# Substitutions in a minibinder against a DUF7330 domain-containing protein

The starting design is a 64-residue minibinder that lays its fourth strand alongside a strand of its target, a DUF7330 domain-containing protein from *Rhodocollybia butyracea*.

Target sequence: MTDSTAEPGTNRLKLLSLQIGYDPTSPPPYTNSEPSSSSQAPFVLPANAKPCNFVILTQKRSPLKGTYILDPSLDIPSAWLPPLPEDETEETRSNFYAKSEHGDVASELYLLDKPILRGRKKVLLNVLSGKGTASVHIEGPSPPFTLHSHSNYLLGGILVKIPRSFKGSITVGTKDGPVLMSDAISSQASVFNDAMVLNNESGCATISFEDEDFVGKDTGCLVG

Starting sequence: MPEDSEVVEEREATDPEEGVTARLRLRRYADGEYSVEVESENGLKIEPGYLPEDAARAIVDQFR

Computed backbone of the complex, before any changes:
Amino acid sequence: MTDSTAEPGTNRLKLLSLQIGYDPTSPPPYTNSEPSSSSQAPFVLPANAKPCNFVILTQKRSPLKGTYILDPSLDIPSAWLPPLPEDETEETRSNFYAKSEHGDVASELYLLDKPILRGRKKVLLNVLSGKGTASVHIEGPSPPFTLHSHSNYLLGGILVKIPRSFKGSITVGTKDGPVLMSDAISSQASVFNDAMVLNNESGCATISFEDEDFVGKDTGCLVG
Amino acid sequence: MPEDSEVVEEREATDPEEGVTARLRLRRYADGEYSVEVESENGLKIEPGYLPEDAARAIVDQFR
């Protein structure tokens, strides 16, 4: 259809970002005198699981599948944290980073709604697959967070489920597939995307709230 | 036989200033790559994988 061939700067991943809650100027949970009604919400944390922070999981061929309790208030001694890449600072260090080069990555995250460490501004989450599907399900309620999820595989999907309380930003990157949002997400989000070439036979990204029955339902694109 | 890996080193380290203990496990895979598993009682949990040996041992040496 687009017969004009002069496409400037065609990238390999198509990116879509969304923002909900217009968060950055909002004060942190200022009414945090222990919000007595919403704390601990309806979900029960896994028994005997230990909260963690600054999680890094990397694999080459094996899938990564796991359930994690993330507590962004945990202060890990800096001597034990991995060295940062040259372009990162402690402020940009991910609270959760999971990547498999060839395997699927499926993470279920219980992100605790607690104050983040002093000197940091946001909770950063990365769930990435090179040649597989990336799936992240974040249970709520949660503090604001920024999520990046990418798959560089033509048939690799991205599945994102977030809590209804979500404030923050989500960036997903697909090889060629579209990014589909549930109606509930679309009604609240400000969306920013690159010029996208839609290919319904490519792996797509879907974004919905955790309590919706959206994934795979009448989207026509999300297959494993 | 899952991935043909073996634990090459396993030990504990204690941060002298905080008194916090971490447990470390160095794995070697059949293809000659390594992973390091670290978990501490104060919430550190890392499993960087598919590393060359010298990079994996450098991480382990961080925890003296």

Binder G43, K45, E47 and G49 form backbone hydrogen bonds along target N53, I56 and T58. Binder D15, V20, A22, S40, L44 and F63 surround target W80, while binder D31 and E33 form salt bridges with target R61 and K60, respectively.

All structures and binding effects described here are predicted, not measured. Each trial modifies the template, the best design so far, and is compared with it. Substitutions are always in the binder.

## 1. E47L+Y50F

E47 pairs with the target strand and rests against target L57; Y50 contacts target Q59, K60 and E101. The variant is predicted to bind much more weakly. No reliable complex emerges, so lost polar groups are only a possible cause.

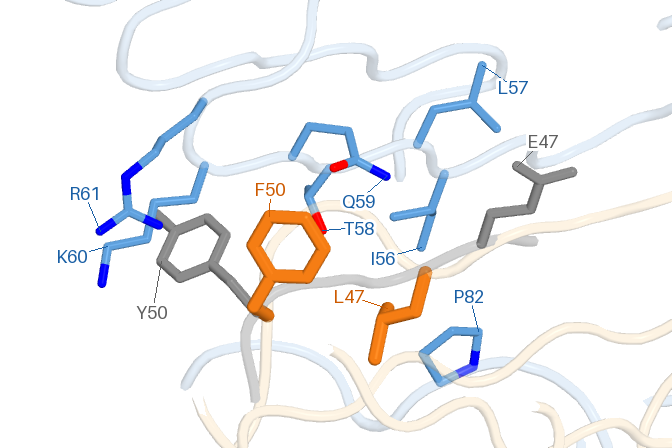
E47L+Y50F overlaid on the template's pose near target L57, Q59 and K60, with old side chains gray, new ones orange and target residues blue. The close-ups each come from a single predicted structure, whose polar contacts are dashed; only those that persist from model to model count as bonds in the text.

## 2. Q62R

Q62, in the binder's helix, hydrogen-bonds to the backbone of target A79 and L81. The substitution is predicted to strengthen binding and enters the template. Arginine keeps these bonds, and its charged group may be a better donor to backbone carbonyls.

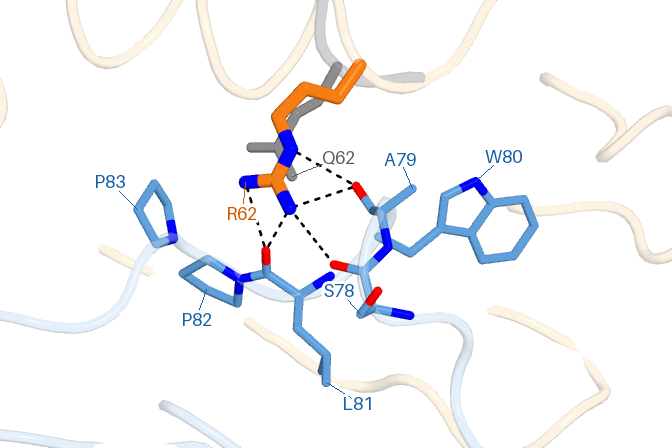
Q62R beside target A79, W80, L81 and P83.

## 3. D15H+Y29E

D15, in the first strand, lies against target W80; Y29, in the second, grazes target Q59. The pair is expected to help and is carried forward. H15 now meets target P77 as well as W80, while E29 makes no lasting contact and binder Y50 loses target E101. A ring may suit this nonpolar patch better than a carboxylate, though neither substitution is tested alone.

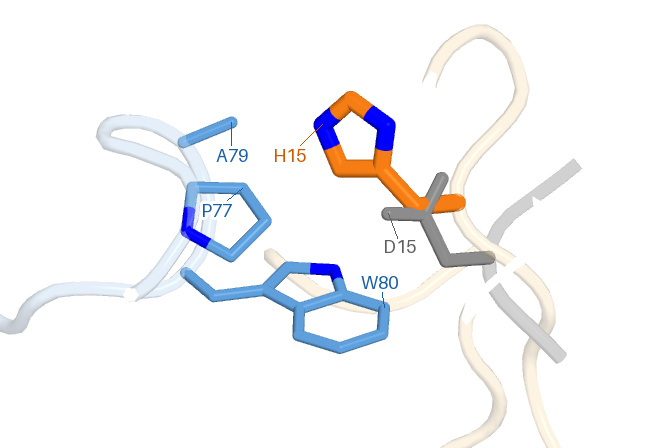
D15H beside target P77, A79 and W80.

## 4. T21S+F63Y

T21 only brushes target W80, whereas F63, near the binder's C-terminus, sits against it. This variant is expected to be a much weaker binder. Its placement is uncertain; the added hydroxyl may be poorly tolerated beside the tryptophan, or serine may destabilize the second strand.

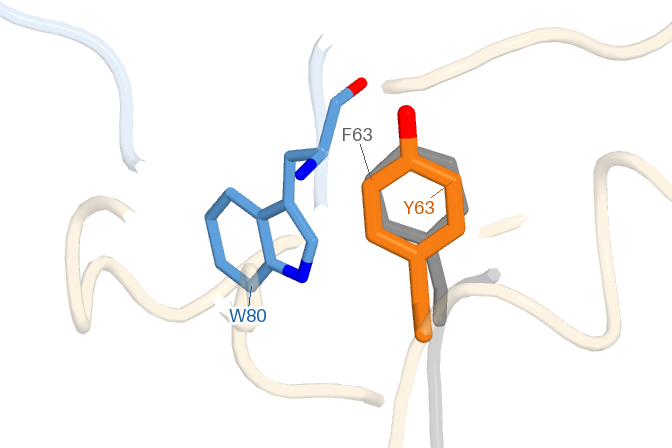
F63Y overlaid on the template's pose at target W80.

## 5. D31Q+G43L+P48F

D31 forms a salt bridge with target R61, G43 bonds to the backbone of target N53, and P48 lightly touches target I56 and T58. The combination is predicted to be strongly deleterious. No dependable binding mode is found. Lost charge pairing or crowding along the paired strand could be responsible.

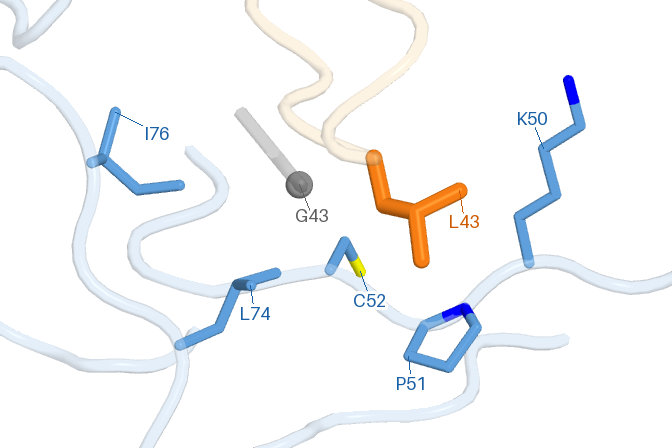
G43L among target K50, P51, C52, L74 and I76.

## 6. K45L

K45, in the fourth strand, contacts target C52 and Y68 and bonds to the backbone of target I56. The substitution is predicted to weaken binding. Leucine keeps these interactions and adds target V55. Elsewhere, binder D31 and Y50 gain target K60 and E101, but binder S40 leaves target W80. The contacts do not clearly explain the decline.

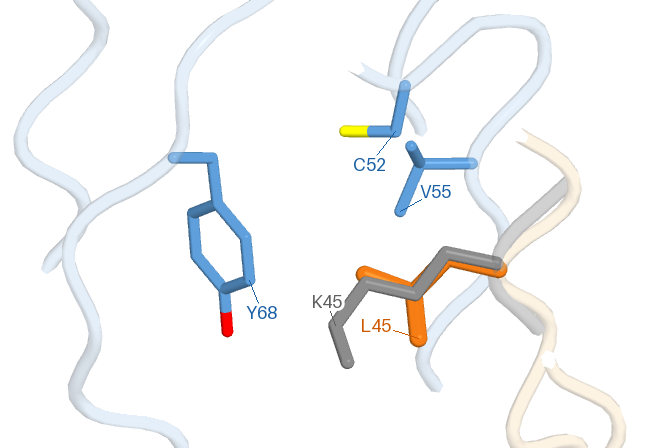
K45L beside target C52, V55 and Y68.

## 7. E33D+N42H

E33 forms a salt bridge with target K60, and loop residue N42 skims target L74 through P77 and W80. The pair is expected to hurt. D33 retains the bridge and H42 settles against target I76 and W80. Binder D31 and Y50 gain interactions, but binder S40 again loses target W80, possibly reflecting a disturbed fit around that ring.

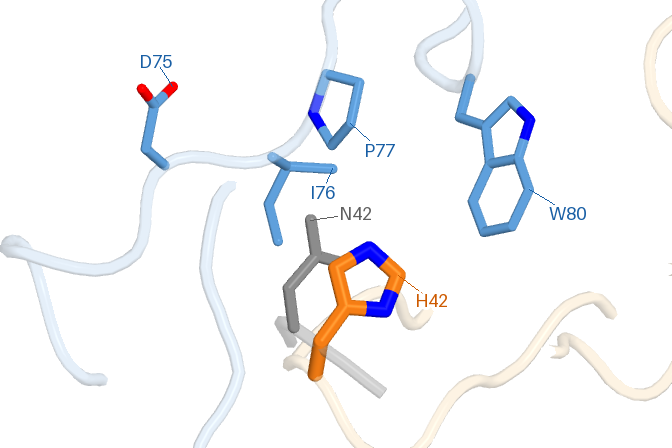
N42H beside target D75, I76, P77 and W80.

## 8. A13Y+V20L

A13 has marginal contact with target W80, and V20 rests directly on it. The variant is predicted to bind more weakly. Both larger side chains reach the tryptophan, but binder H15 and R62 lose target P77 and P83, suggesting that the extra bulk displaces neighboring contacts.

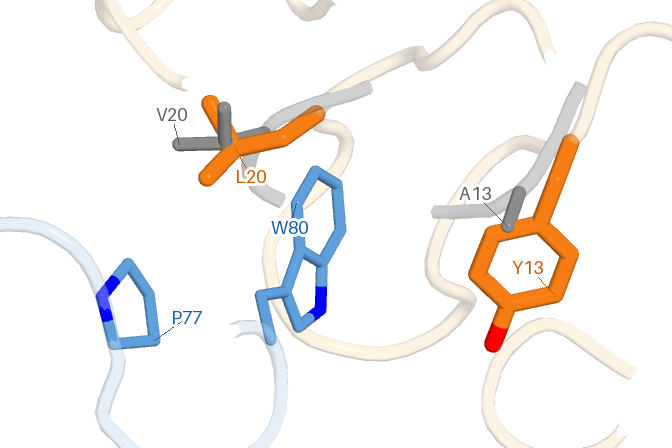
A13Y+V20L near target P77 and W80.

## 9. H15F+F63W

H15 lies against target P77 and W80, and F63 also flanks that tryptophan. These substitutions are predicted to weaken binding greatly. The complex cannot be modelled with confidence; larger rings may overfill the space around target W80.

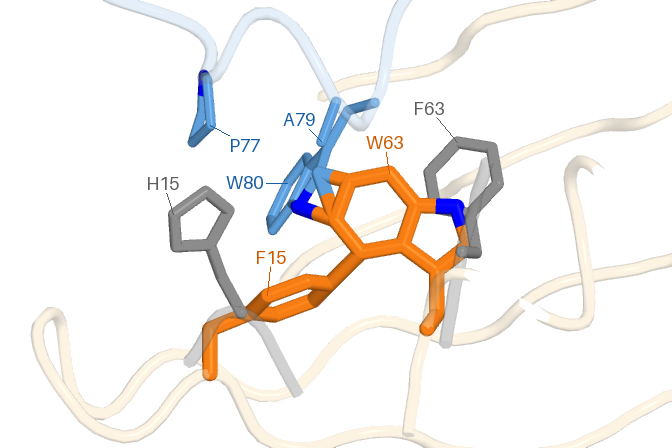
H15F+F63W around target P77, A79 and W80.

## 10. H15A+E47D

H15 touches target P77 and W80, while E47 lies across target L57. The variant is expected to be a far weaker binder. Position 47 keeps its backbone bonds, but D47 no longer reaches target L57 and A15 loses target P77. Either side chain may now be too short.

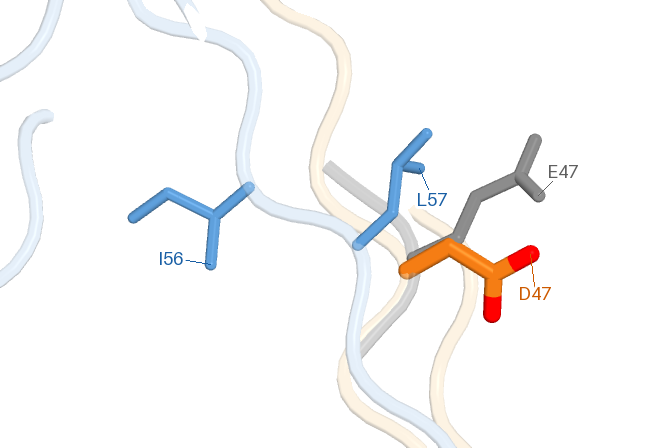
E47D beside target I56 and L57.

## 11. A13E+E18K+K45N

A13 grazes target W80, loop residue E18 contacts target P77, and K45 rests on target C52 and Y68. Together the substitutions are expected to hurt substantially. There is no trustworthy pose to interpret, although a charge near the tryptophan or asparagine's low strand propensity could contribute.

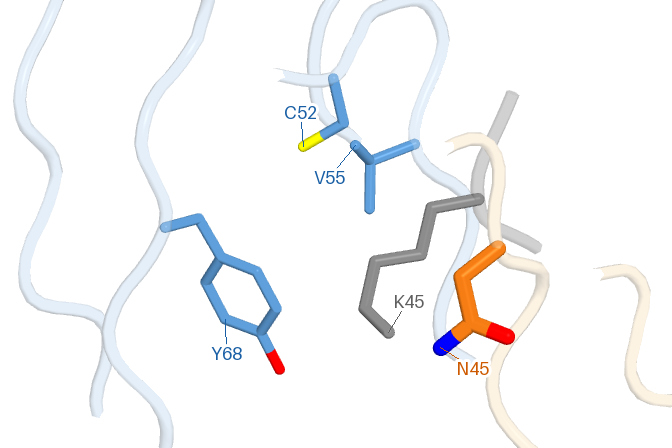
K45N overlaid on the template's pose near target C52, V55 and Y68.

## 12. V20Y+N42W

V20 contacts target W80, and N42 sits loosely by the target loop preceding it. The pair is predicted to be highly deleterious. No convincing complex forms. As in trials 7 and 8, enlarging these positions may crowd the site.

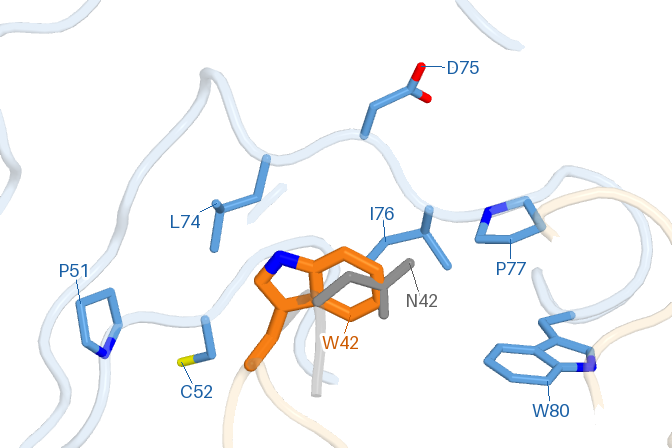
N42W overlaid on the template's pose near target L74, I76, P77 and W80.

## 13. P48I+I59L

P48, ending the fourth strand, brushes target I56 and T58; helical I59 has no persistent target contact. The variant is predicted to bind more tightly and becomes the template. I48 now sits against target I56 in place of binder I46, and binder K45 gains target V55, though binder G49 loses some bonding to target T58. Isoleucine probably suits a strand better than proline, but I59L may also contribute.

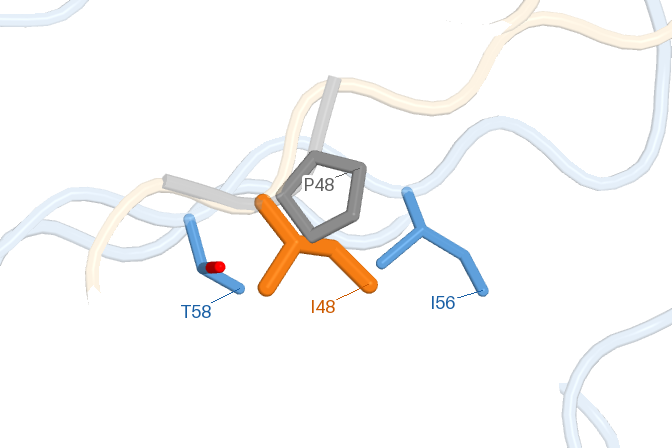
P48I beside target I56 and T58.

## 14. K45L+G49P

K45 now contacts target V55 and Y68, and G49 pairs with the backbone of target T58. This variant is predicted to bind far more weakly. L45 adds target L57, while P49 touches target T58 and Q59 without the hydrogen bond. Proline's lack of an amide hydrogen is a likely cause.

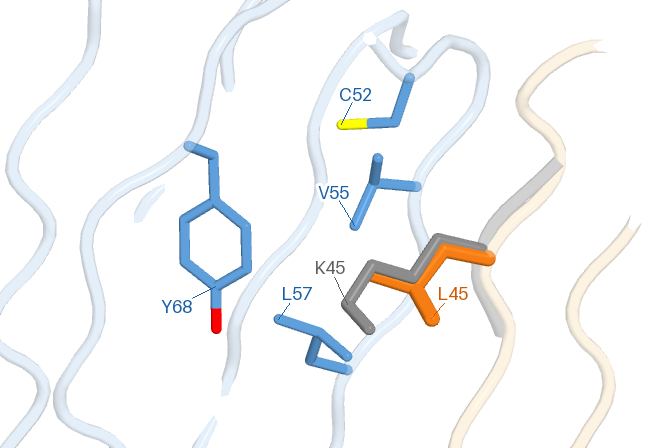
K45L among target C52, V55, L57 and Y68.

## 15. S40K+Y50W

S40, in the third strand, adjoins target W80; Y50 lies along target T58, Q59 and K60. The pair is predicted to weaken binding sharply. The binder has no well-defined placement, perhaps because one or both larger side chains cannot fit.

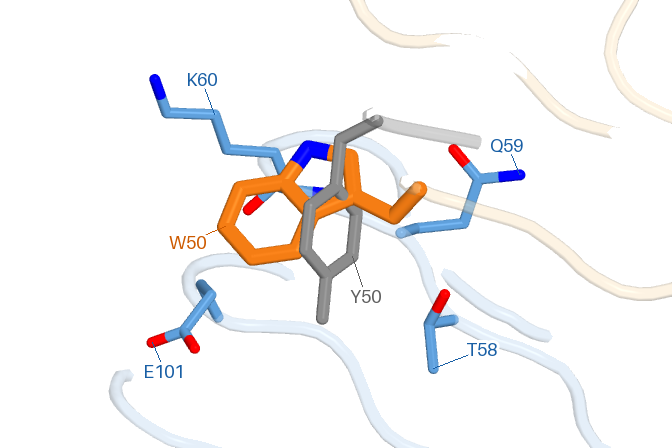
Y50W near target T58, Q59, K60 and E101.

## 16. G49P

G49 extends the strand pairing to target T58. Alone, this substitution is predicted to be strongly deleterious. Proline again contacts target T58 and Q59 but forfeits the backbone bond, so it could by itself account for trial 14.

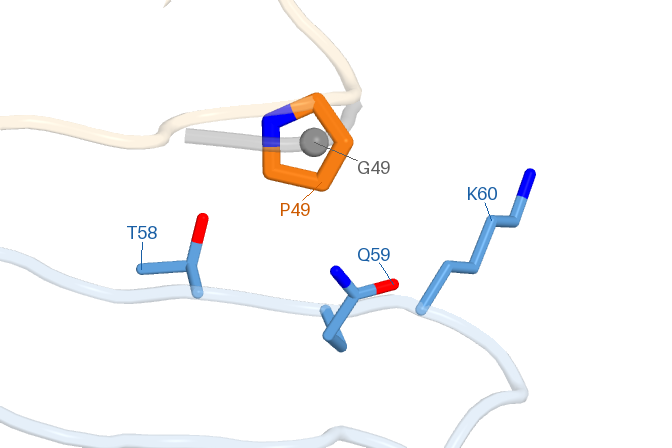
G49P beside target T58, Q59 and K60.

## 17. A13L+E33D

A13 lies at the fringe of target W80, and E33 pairs with target K60. The variant is expected to be a much weaker binder. Neither new residue holds a target contact, and binder R62 loses its bond to target A79. Aspartate kept the salt bridge in trial 7, so its shorter reach may make that bridge less dependable.

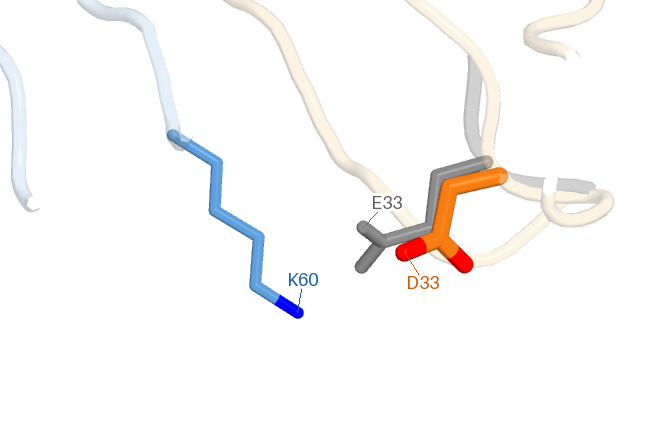
E33D near target K60.

## 18. P16A+E41S+K45L

Loop residues P16 and E41 make no lasting target contact, while K45 rests on target V55 and Y68. The combination is predicted to be beneficial and is retained. L45 adds target L57, S41 grazes target K50, and binder Y50 regains target E101. Leucine may suit this nonpolar patch, but it was predicted to hurt in trial 6, so the gain may depend on the loop substitutions or the newer template.

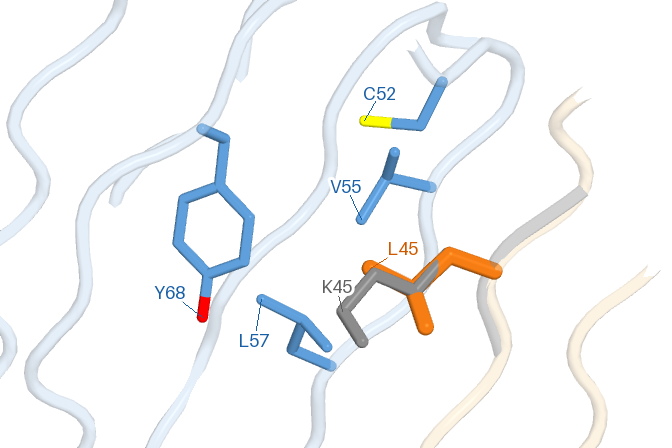
K45L with target C52, V55, L57 and Y68.

## What the predictions favor

The best design carries D15H+P16A+Y29E+E41S+K45L+P48I+I59L+Q62R. It is predicted to bind much more tightly than the starting design, and its interface is modelled with confidence.

Final sequence: MPEDSEVVEEREATHAEEGVTARLRLRREADGEYSVEVESSNGLLIEIGYLPEDAARALVDRFR

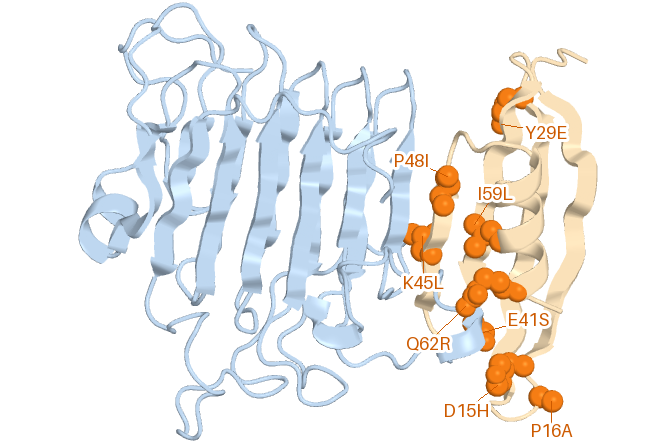
The final complex, with the target pale blue, the binder pale orange and side chains that differ from the start as orange spheres.

The predictions favor intact backbone pairing from binder G43 to G49 with target N53, I56 and T58. Along this edge, the best design uses glycine at 43 and 49, a glutamate at 47 long enough to reach target L57, isoleucine at 48 and tyrosine at 50. Leucine at 45 depends on context. Binder E33 supplies a negative charge for target K60.

The other anchor is target W80, enclosed by binder H15, L44 and F63 and the compact V20, A22 and S40. Nearby, arginine at 62 bonds to the target backbone and is the only predicted gain traced to a single substitution.

The predictions clearly disfavor proline at binder position 49. They also argue against extra bulk at 13, 20, 40, 42 and 63 and shorter acids at 33 and 47, although that evidence comes only from combined substitutions.